Target, a DUF2007 domain-containing protein from Rhodobacterales: MKELIRTQDPTVMLYAKTVLDGVGITSFEADVNMSNLYGVLPRRLLVIDQDFDKALDALMSNGVDADFSNGY

Starting minibinder: MSMEAIRELVSSKNKIVIDRYNAVKRLRKAGKLKSKEKQELFYSLRVKMYAMGSLNIYSKKAESKKELEEIENEAENVLKEFDELLKKMQ

Folding the sequences together gives this model.
């Protein structure tokens, strides 16, 4: 599995899943282990390796940017 | 108007919103959106762009003309709201 985006913003996560569903790509949302005491860990959006390039293109074409993990 | 013509209207609005959103995103990456007010407007613009993108995806899945007409009407409302926010940015 490969990570497409990592974000704390649920609107980014929801929209990214909507975009991937629109092009027929199955995605998986994963949490990071919460053993870290210093803040809220972001959620990860994952796809199988064979779908990564198509999924990334779909996200970028629809205005989703990998830099969203920085809190914007 | 045919169902495909309605889908094309929604797609056209989506392209307009994405292009305008990307222009503002370039200003943000260049450090030109420094005030708290402009940063909040940027996030509001993003929400409207996401709404429009979702409506475009839904329009491709819609199977009735009535459903498409409702989607296009909402797309027009979202475009108007996006443009109002964009004017405040400028």
């Amino acid at each position: 599995m490969k990570e497409l985006i990592r974000t704390q913003d649920p609107t980014v996560m929801l929209y990214a899943k909507t975009v991937l569903d629109g092009v027929g790509i199955t995605s998986f949302e994963a949490d990071v282990n919460m053993s870290n005491l210093y803040g809220v860990l972001p959620r990860r959006l994952l796809v199988i390796d064979q779908d990564f390039d198509k999924a990334l293109d779909a996200l970028m074409s629809n205005g989703v940017d990998a830099d969203f993990s920085n809190g914007y | 108007m045919s169902m495909e013509a309605i889908r094309e209207l929604v797609s056209s609005k989506n392209k307009i919103v994405i292009d305008r959103y990307n222009a503002v995103k370039r200003l943000r990456k260049a450090g030109k959106l420094k005030s708290k007010e402009k940063q909040e407007l940027f996030y509001s613009l993003r929400v409207k762009m996401y709404a429009m993108g979702s409506l475009n995806i839904y329009s491709k899945k819609a199977e009735s003309k009535k459903e498409l007409e409702e989607i296009e009407n909402e797309a027009e409302n979202v475009l108007k709201e996006f443009d109002e926010l964009l004017k405040k940015m400028q």

The site combines target helix residues T11, V12, Y15, T18, V19, D21 and N62 with target loop residues, including D9, G63, D65 and Y72. Binder helix 1 initially lies along target N62 and the following loop, while helix 2 also reaches target D9 through D21. Target residues are labelled as such, and all others belong to the binder. Every structure and binding outcome here comes from computation rather than experiment.

The first variant changes K to R at position 25 and S to K at position 44. K25 forms a salt bridge with target D65, while S44 has no stable partner. Per the model, binding moves neither up nor down, so the starting design remains the running best. R25 rests against target D65 without the salt bridge and K44 stays unengaged, suggesting that one contact simply replaces another.

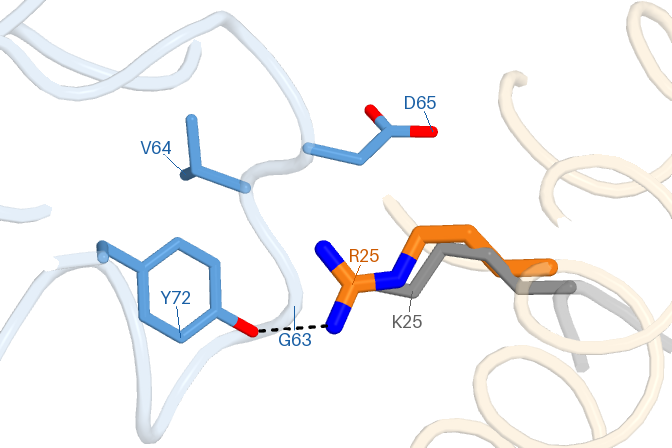
K to R at position 25 near target D65, with the old side chain gray, the new one orange and target residues blue. Here and below, any dashes link polar atoms that lie close in one sampled model; the discussion ignores those that don't recur across predictions.

The next variant changes Q to W at position 39 and R to S at position 46. Q39 grazes target Y72, and R46 pairs with target D9 and lies against target F68. Binding is expected to weaken sharply. No reliable bound arrangement emerges. Losing the arginine's charge pairing is a plausible cause, although the bulky tryptophan may contribute.

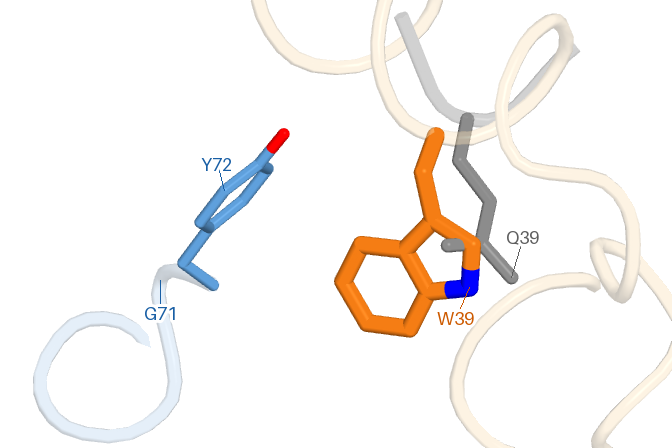
Q to W at position 39 near target G71 and Y72.

Substituting I to R at position 18 and R to E at position 28 alters residues that touch target N62 and Y72, respectively. Predicted binding remains comparable, and neither substitution is kept. The binder shifts, with R18 still against target N62 and hydrogen bonding to the target S61 backbone. Y21 and Y43 gain hydrogen bonds to target D65 and D9, respectively, perhaps offsetting packing lost at positions 28 and 49.

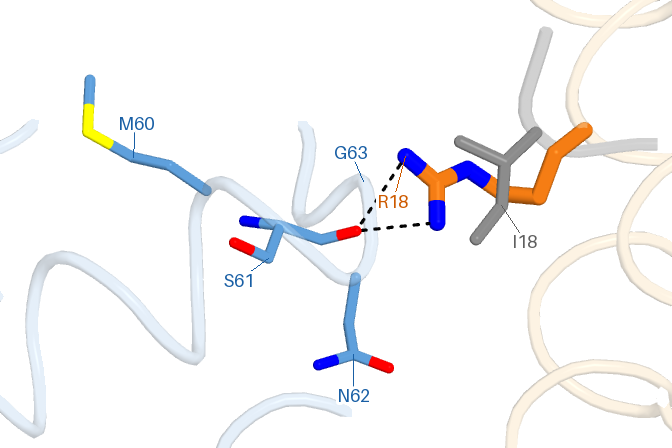
I to R at position 18 near target S61 and N62.

Another variant changes M to F at position 49 and Y to R at position 58. M49 sits against target G63, and Y58 brushes target T18. The pair is predicted to weaken binding greatly. The binder cannot be placed with confidence. A rigid ring may fit poorly where flexible methionine meets the loop, but its effect is not isolated.

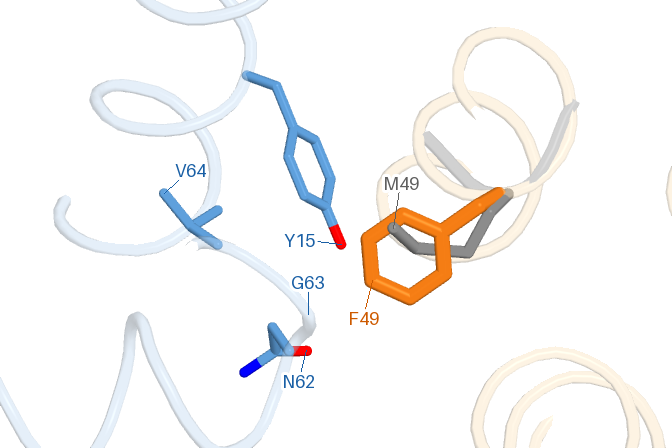
M to F at position 49, overlaid on the earlier pose, near target Y15 and G63.

The following variant changes R to W at position 28, Y to M at position 43 and M to S at position 49. R28 and Y43 contact target Y72, and M49 contacts target G63. The variant shows poorer modelled binding. None of the new side chains holds a contact, so lost packing is the likely cost.

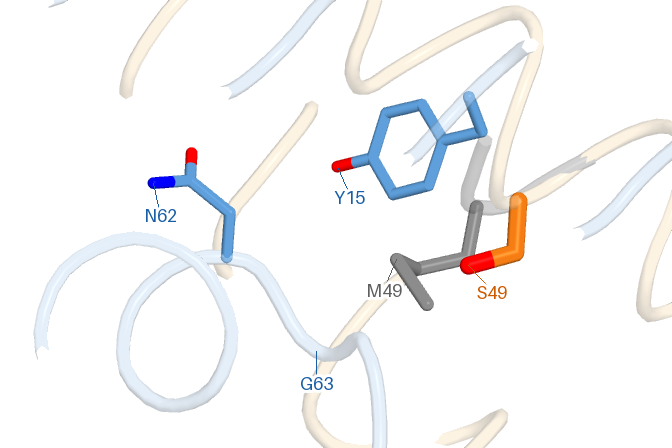
M to S at position 49 near target Y15, N62 and G63.

Next come Y to R at position 21, K to R at position 25 and V to E at position 47. Y21 skims target G63 and F68, K25 pairs with target D65, and V47 is unengaged. Per the model, binding moves upward, making this the running best. Both arginines form salt bridges with target D65, R21 hydrogen bonds to the target G63 backbone, and E47 just reaches target T11. Since R25 brought no gain earlier, R21 seems the likelier contributor, adding positive charge and hydrogen-bond donors beside an acidic loop.

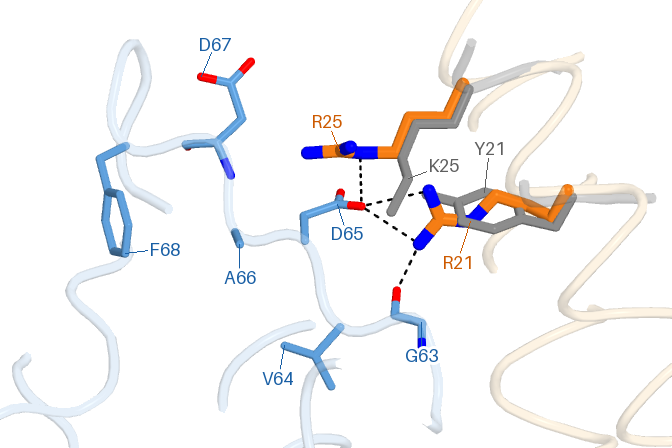
K to R at position 25 and Y to R at position 21 near target G63 and D65.

On this background, a variant changes M to E at position 3, R to F at position 21 and R to E at position 28. Of these residues, only R21 now engages the target, at target G63 and D65. Binding is expected to weaken. None of the replacements makes a lasting contact, although R46 and Y50 gain contacts with target D65. Phenylalanine cannot supply arginine's polar bonds, and the added glutamates may also disfavor an acidic partner.

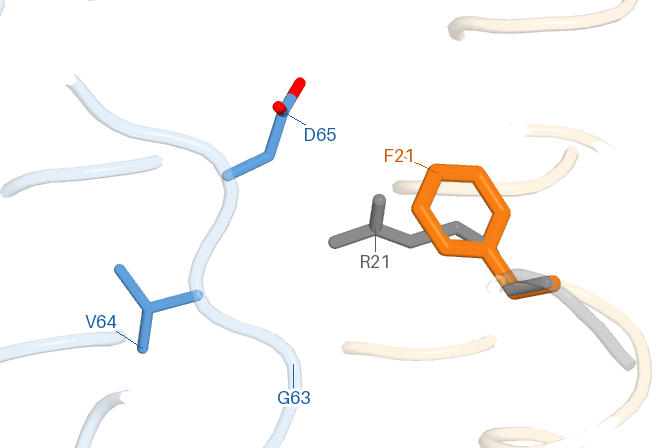
R to F at position 21 near target G63 and D65.

A further variant changes I to T at position 18, R to N at position 25, M to S at position 49 and Y to W at position 50. The first three contact target N62, D65 and G63, respectively, while Y50 lies on target T11 and Y15. Predicted binding deteriorates severely. No dependable complex is obtained, possibly because shorter side chains withdraw from the loop while a larger ring crowds the target helix.

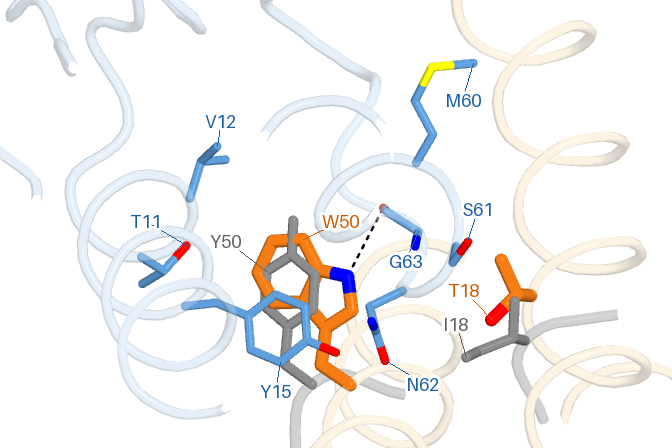
Y to W at position 50 and I to T at position 18 near target T11, Y15 and N62.

Substituting K to I at position 29 and F to Y at position 42 alters a lysine that grazes target D67 and a phenylalanine with no stable partner. The pair is predicted to strengthen binding and joins the running best. Neither new residue contacts the target steadily, so the contacts leave this gain unexplained.

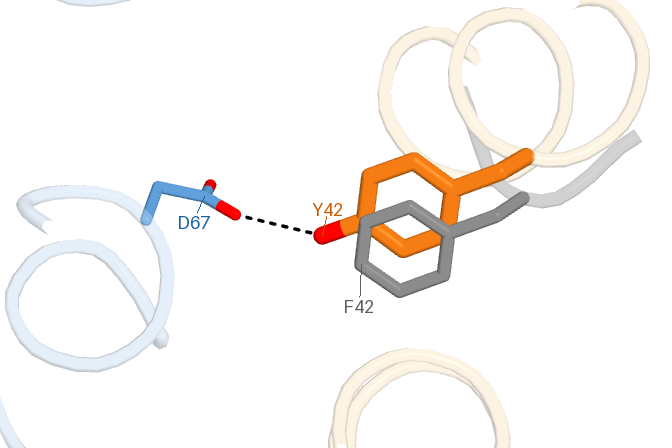
F to Y at position 42 near target D67.

The next variant changes M to Q at position 49 and E to L at position 72. M49 rests on target G63, while E72, in helix 3, is unengaged. The variant shows better modelled binding and is carried forward. Q49 keeps the packing and adds hydrogen bonds to target Y15 and the target N62 backbone, while Y42 and Y50 gain contacts with target D65. L72 finds no partner, so the gain plausibly comes from the glutamine amide, which can both donate and accept hydrogen bonds.

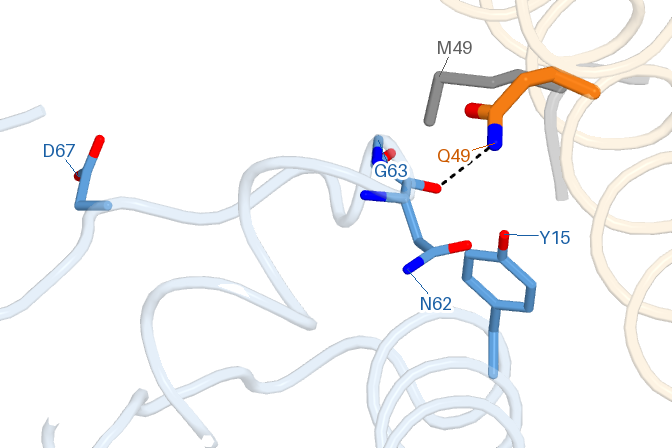
M to Q at position 49 near target Y15, N62 and G63.

Another variant changes N to H at position 14 and R to A at position 25. N14 brushes target N62, and R25 now bonds to target D65 and the target A66 backbone. Per the model, binding moves steeply downward. H14 settles against target N62 and R21 regains a salt bridge with target D65, but A25 is disengaged, and Y42 and Q49 lose contacts. R25 may therefore help hold neighboring interactions in place.

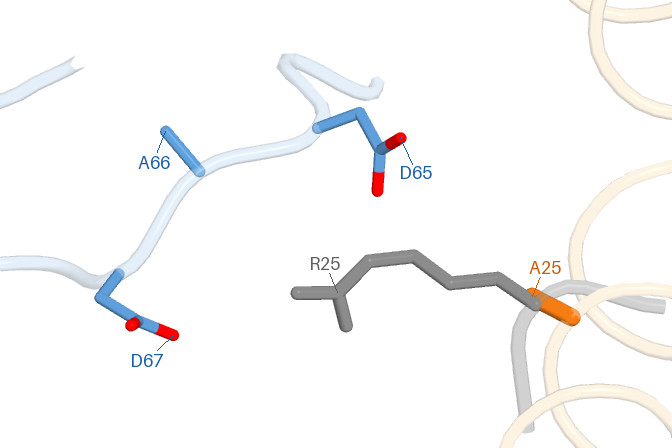
R to A at position 25 near target D65 and A66.

Substituting A to D at position 23 and R to K at position 25 alters an unengaged alanine and the same arginine on target D65 and A66. Binding is expected to weaken. K25 keeps the salt bridge and takes over R21's hydrogen bond to target G63, while Y42 leaves target D65 and Q49 loses its bond to target Y15. Lysine may support this network less well than arginine's broader head, though D23, which makes no contact, could act indirectly.

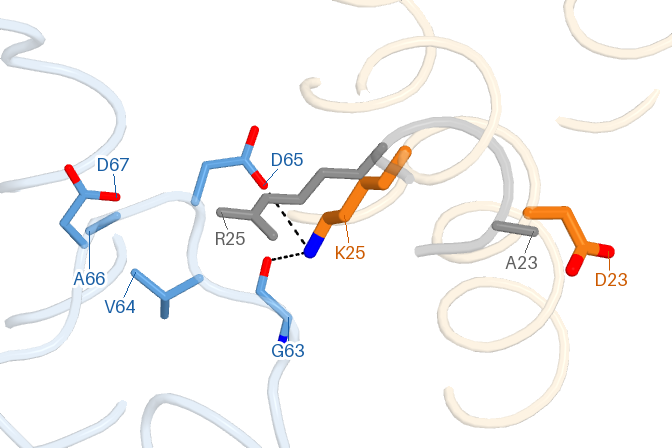
R to K at position 25 and A to D at position 23, with target G63 through D67.

The following variant changes I to L at position 18, I to K at position 29, S to I at position 54 and Y to N at position 58. I18 contacts target N62, S54 skims target Y15 and T18, and the others are unengaged. Predicted binding improves, giving a new running best. L18 stays on target N62, the restored K29 grazes target Y72, and I54 packs against target Y15, although Q49 loses its packing on target G63. Nonpolar contact with the tyrosine ring is a likely benefit, but no substitution is tested alone.

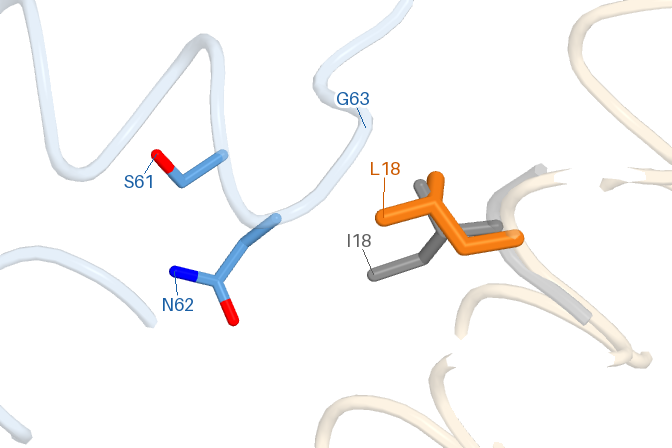
I to L at position 18 near target N62.

Next come L to R at position 18, R to E at position 28, K to R at position 29 and Q to F at position 49. L18 touches target N62, R28 and K29 graze target D65 and Y72, respectively, and Q49 bonds to target Y15 and N62. The set is predicted to weaken binding greatly. R18 hydrogen bonds to target N62, E28 and R29 are disengaged, and F49 lies against target Y15 and G63. Its packing may be a poor exchange for glutamine's hydrogen bonds.

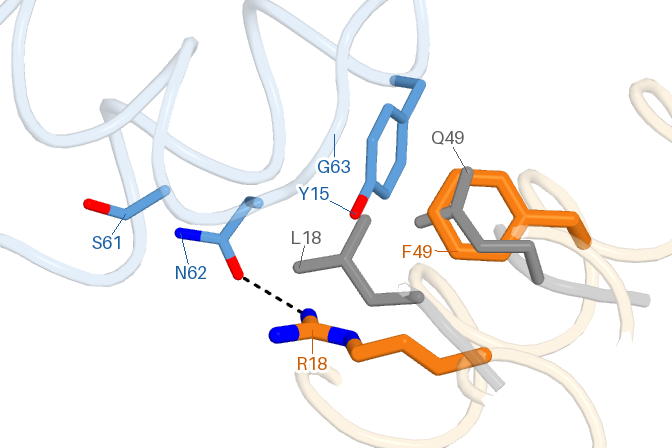
Q to F at position 49 and L to R at position 18 near target Y15 and N62.

A further variant changes L to P at position 18 and R to P at position 28. L18 rests on target N62, and R28 lightly touches target D65. The variant shows far poorer modelled binding. Its placement is uncertain, probably because prolines, lacking a backbone amide hydrogen, disrupt helix 1.

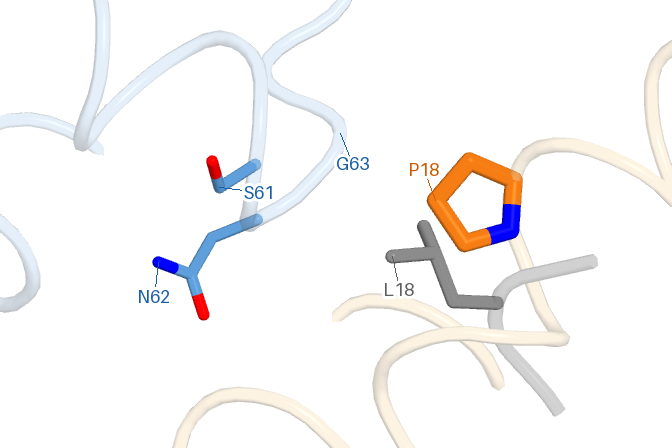
L to P at position 18 near target S61, N62 and G63.

Substituting Y to H at position 42 and Q to L at position 49 alters two hydrogen-bonding residues, Y42 on target D65 and Q49 on target Y15 and N62. Per the model, binding falls sharply. The binder shifts, H42 meets target Y72, and L49 only skims target Y15 and G63. R25 gains a salt bridge with target D67, but R46 and Y50 release target D65. The replaced polar groups may thus help align helix 2.

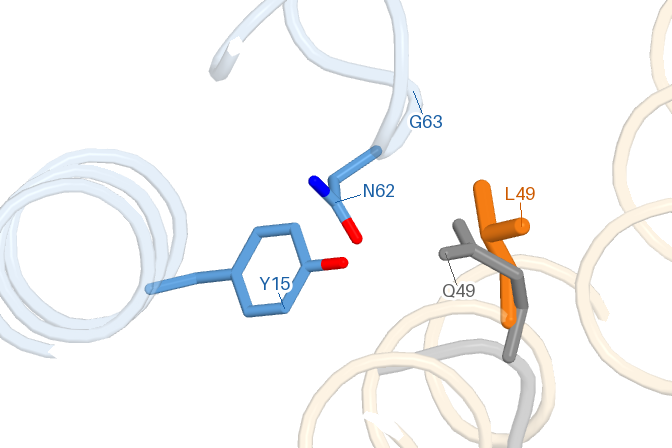
Q to L at position 49 near target Y15, N62 and G63.

Another variant changes R to E at position 46 and I to V at position 54. R46 forms salt bridges with target D9 and D65, and I54 lies on target Y15. Binding is expected to weaken greatly. V54 preserves the packing, whereas E46 sits close to both aspartates, making charge repulsion the likely cause.

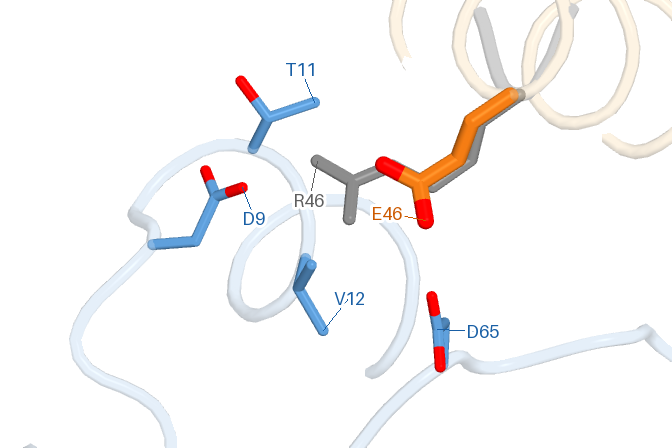
R to E at position 46 near target D9 and D65.

The next variant changes R to A at position 25, R to Q at position 46, Y to N at position 50 and I to R at position 57. R25 pairs with target D65, R46 with target D9 and D65, Y50 contacts target T11, Y15 and D65, and I57 covers target T18 and V19. Predicted binding deteriorates severely. No credible docking remains, presumably because charge pairing and nonpolar packing are removed together.

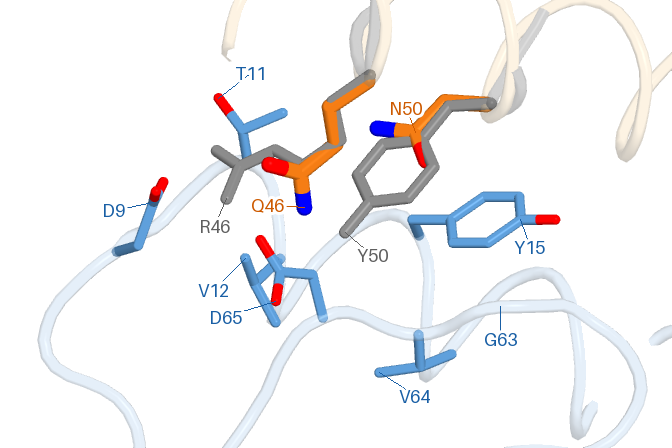
Y to N at position 50 and R to Q at position 46, overlaid on the earlier pose, near target D9, Y15 and D65.

The best design overall is the variant that introduces L18 and I54: MSMEAIRELVSSKNKIVLDRRNAVRRLRKAGKLKSKEKQELYYSLREKQYAMGILNINSKKAESKKELEEILNEAENVLKEFDELLKKMQ

It carries L18, R21, R25, Y42, E47, Q49, I54, N58 and L72 as substitutions. Its interface is modelled with confidence, and its predicted binding is far better than that of the start.

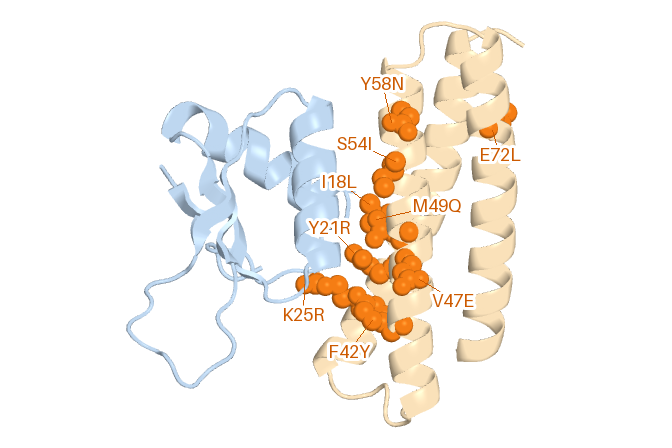
The final complex, with the target pale blue, the binder pale orange and side chains differing from the start as orange spheres.

The predictions favor a binder that surrounds target D65 with positive charge and hydrogen-bond donors. R25 and R46 form salt bridges with it, R46 also reaches target D9, Y42 and Y50 add hydrogen bonds, and R21 bonds to the nearby target G63 backbone. Glutamine is favored at position 49, linking target Y15 and N62. Around this polar center, the favored side chains are aliphatic or aromatic: L18 on target N62, Y50 on target T11 and Y15, I54 on target Y15, and I57 on target T18 and V19.

The predictions disfavor an acidic or shorter side chain at position 46, a short one at 25, phenylalanine at 21, phenylalanine, leucine or serine at 49, and proline within helix 1. Because every variant combines substitutions, these preferences for individual positions remain inferences.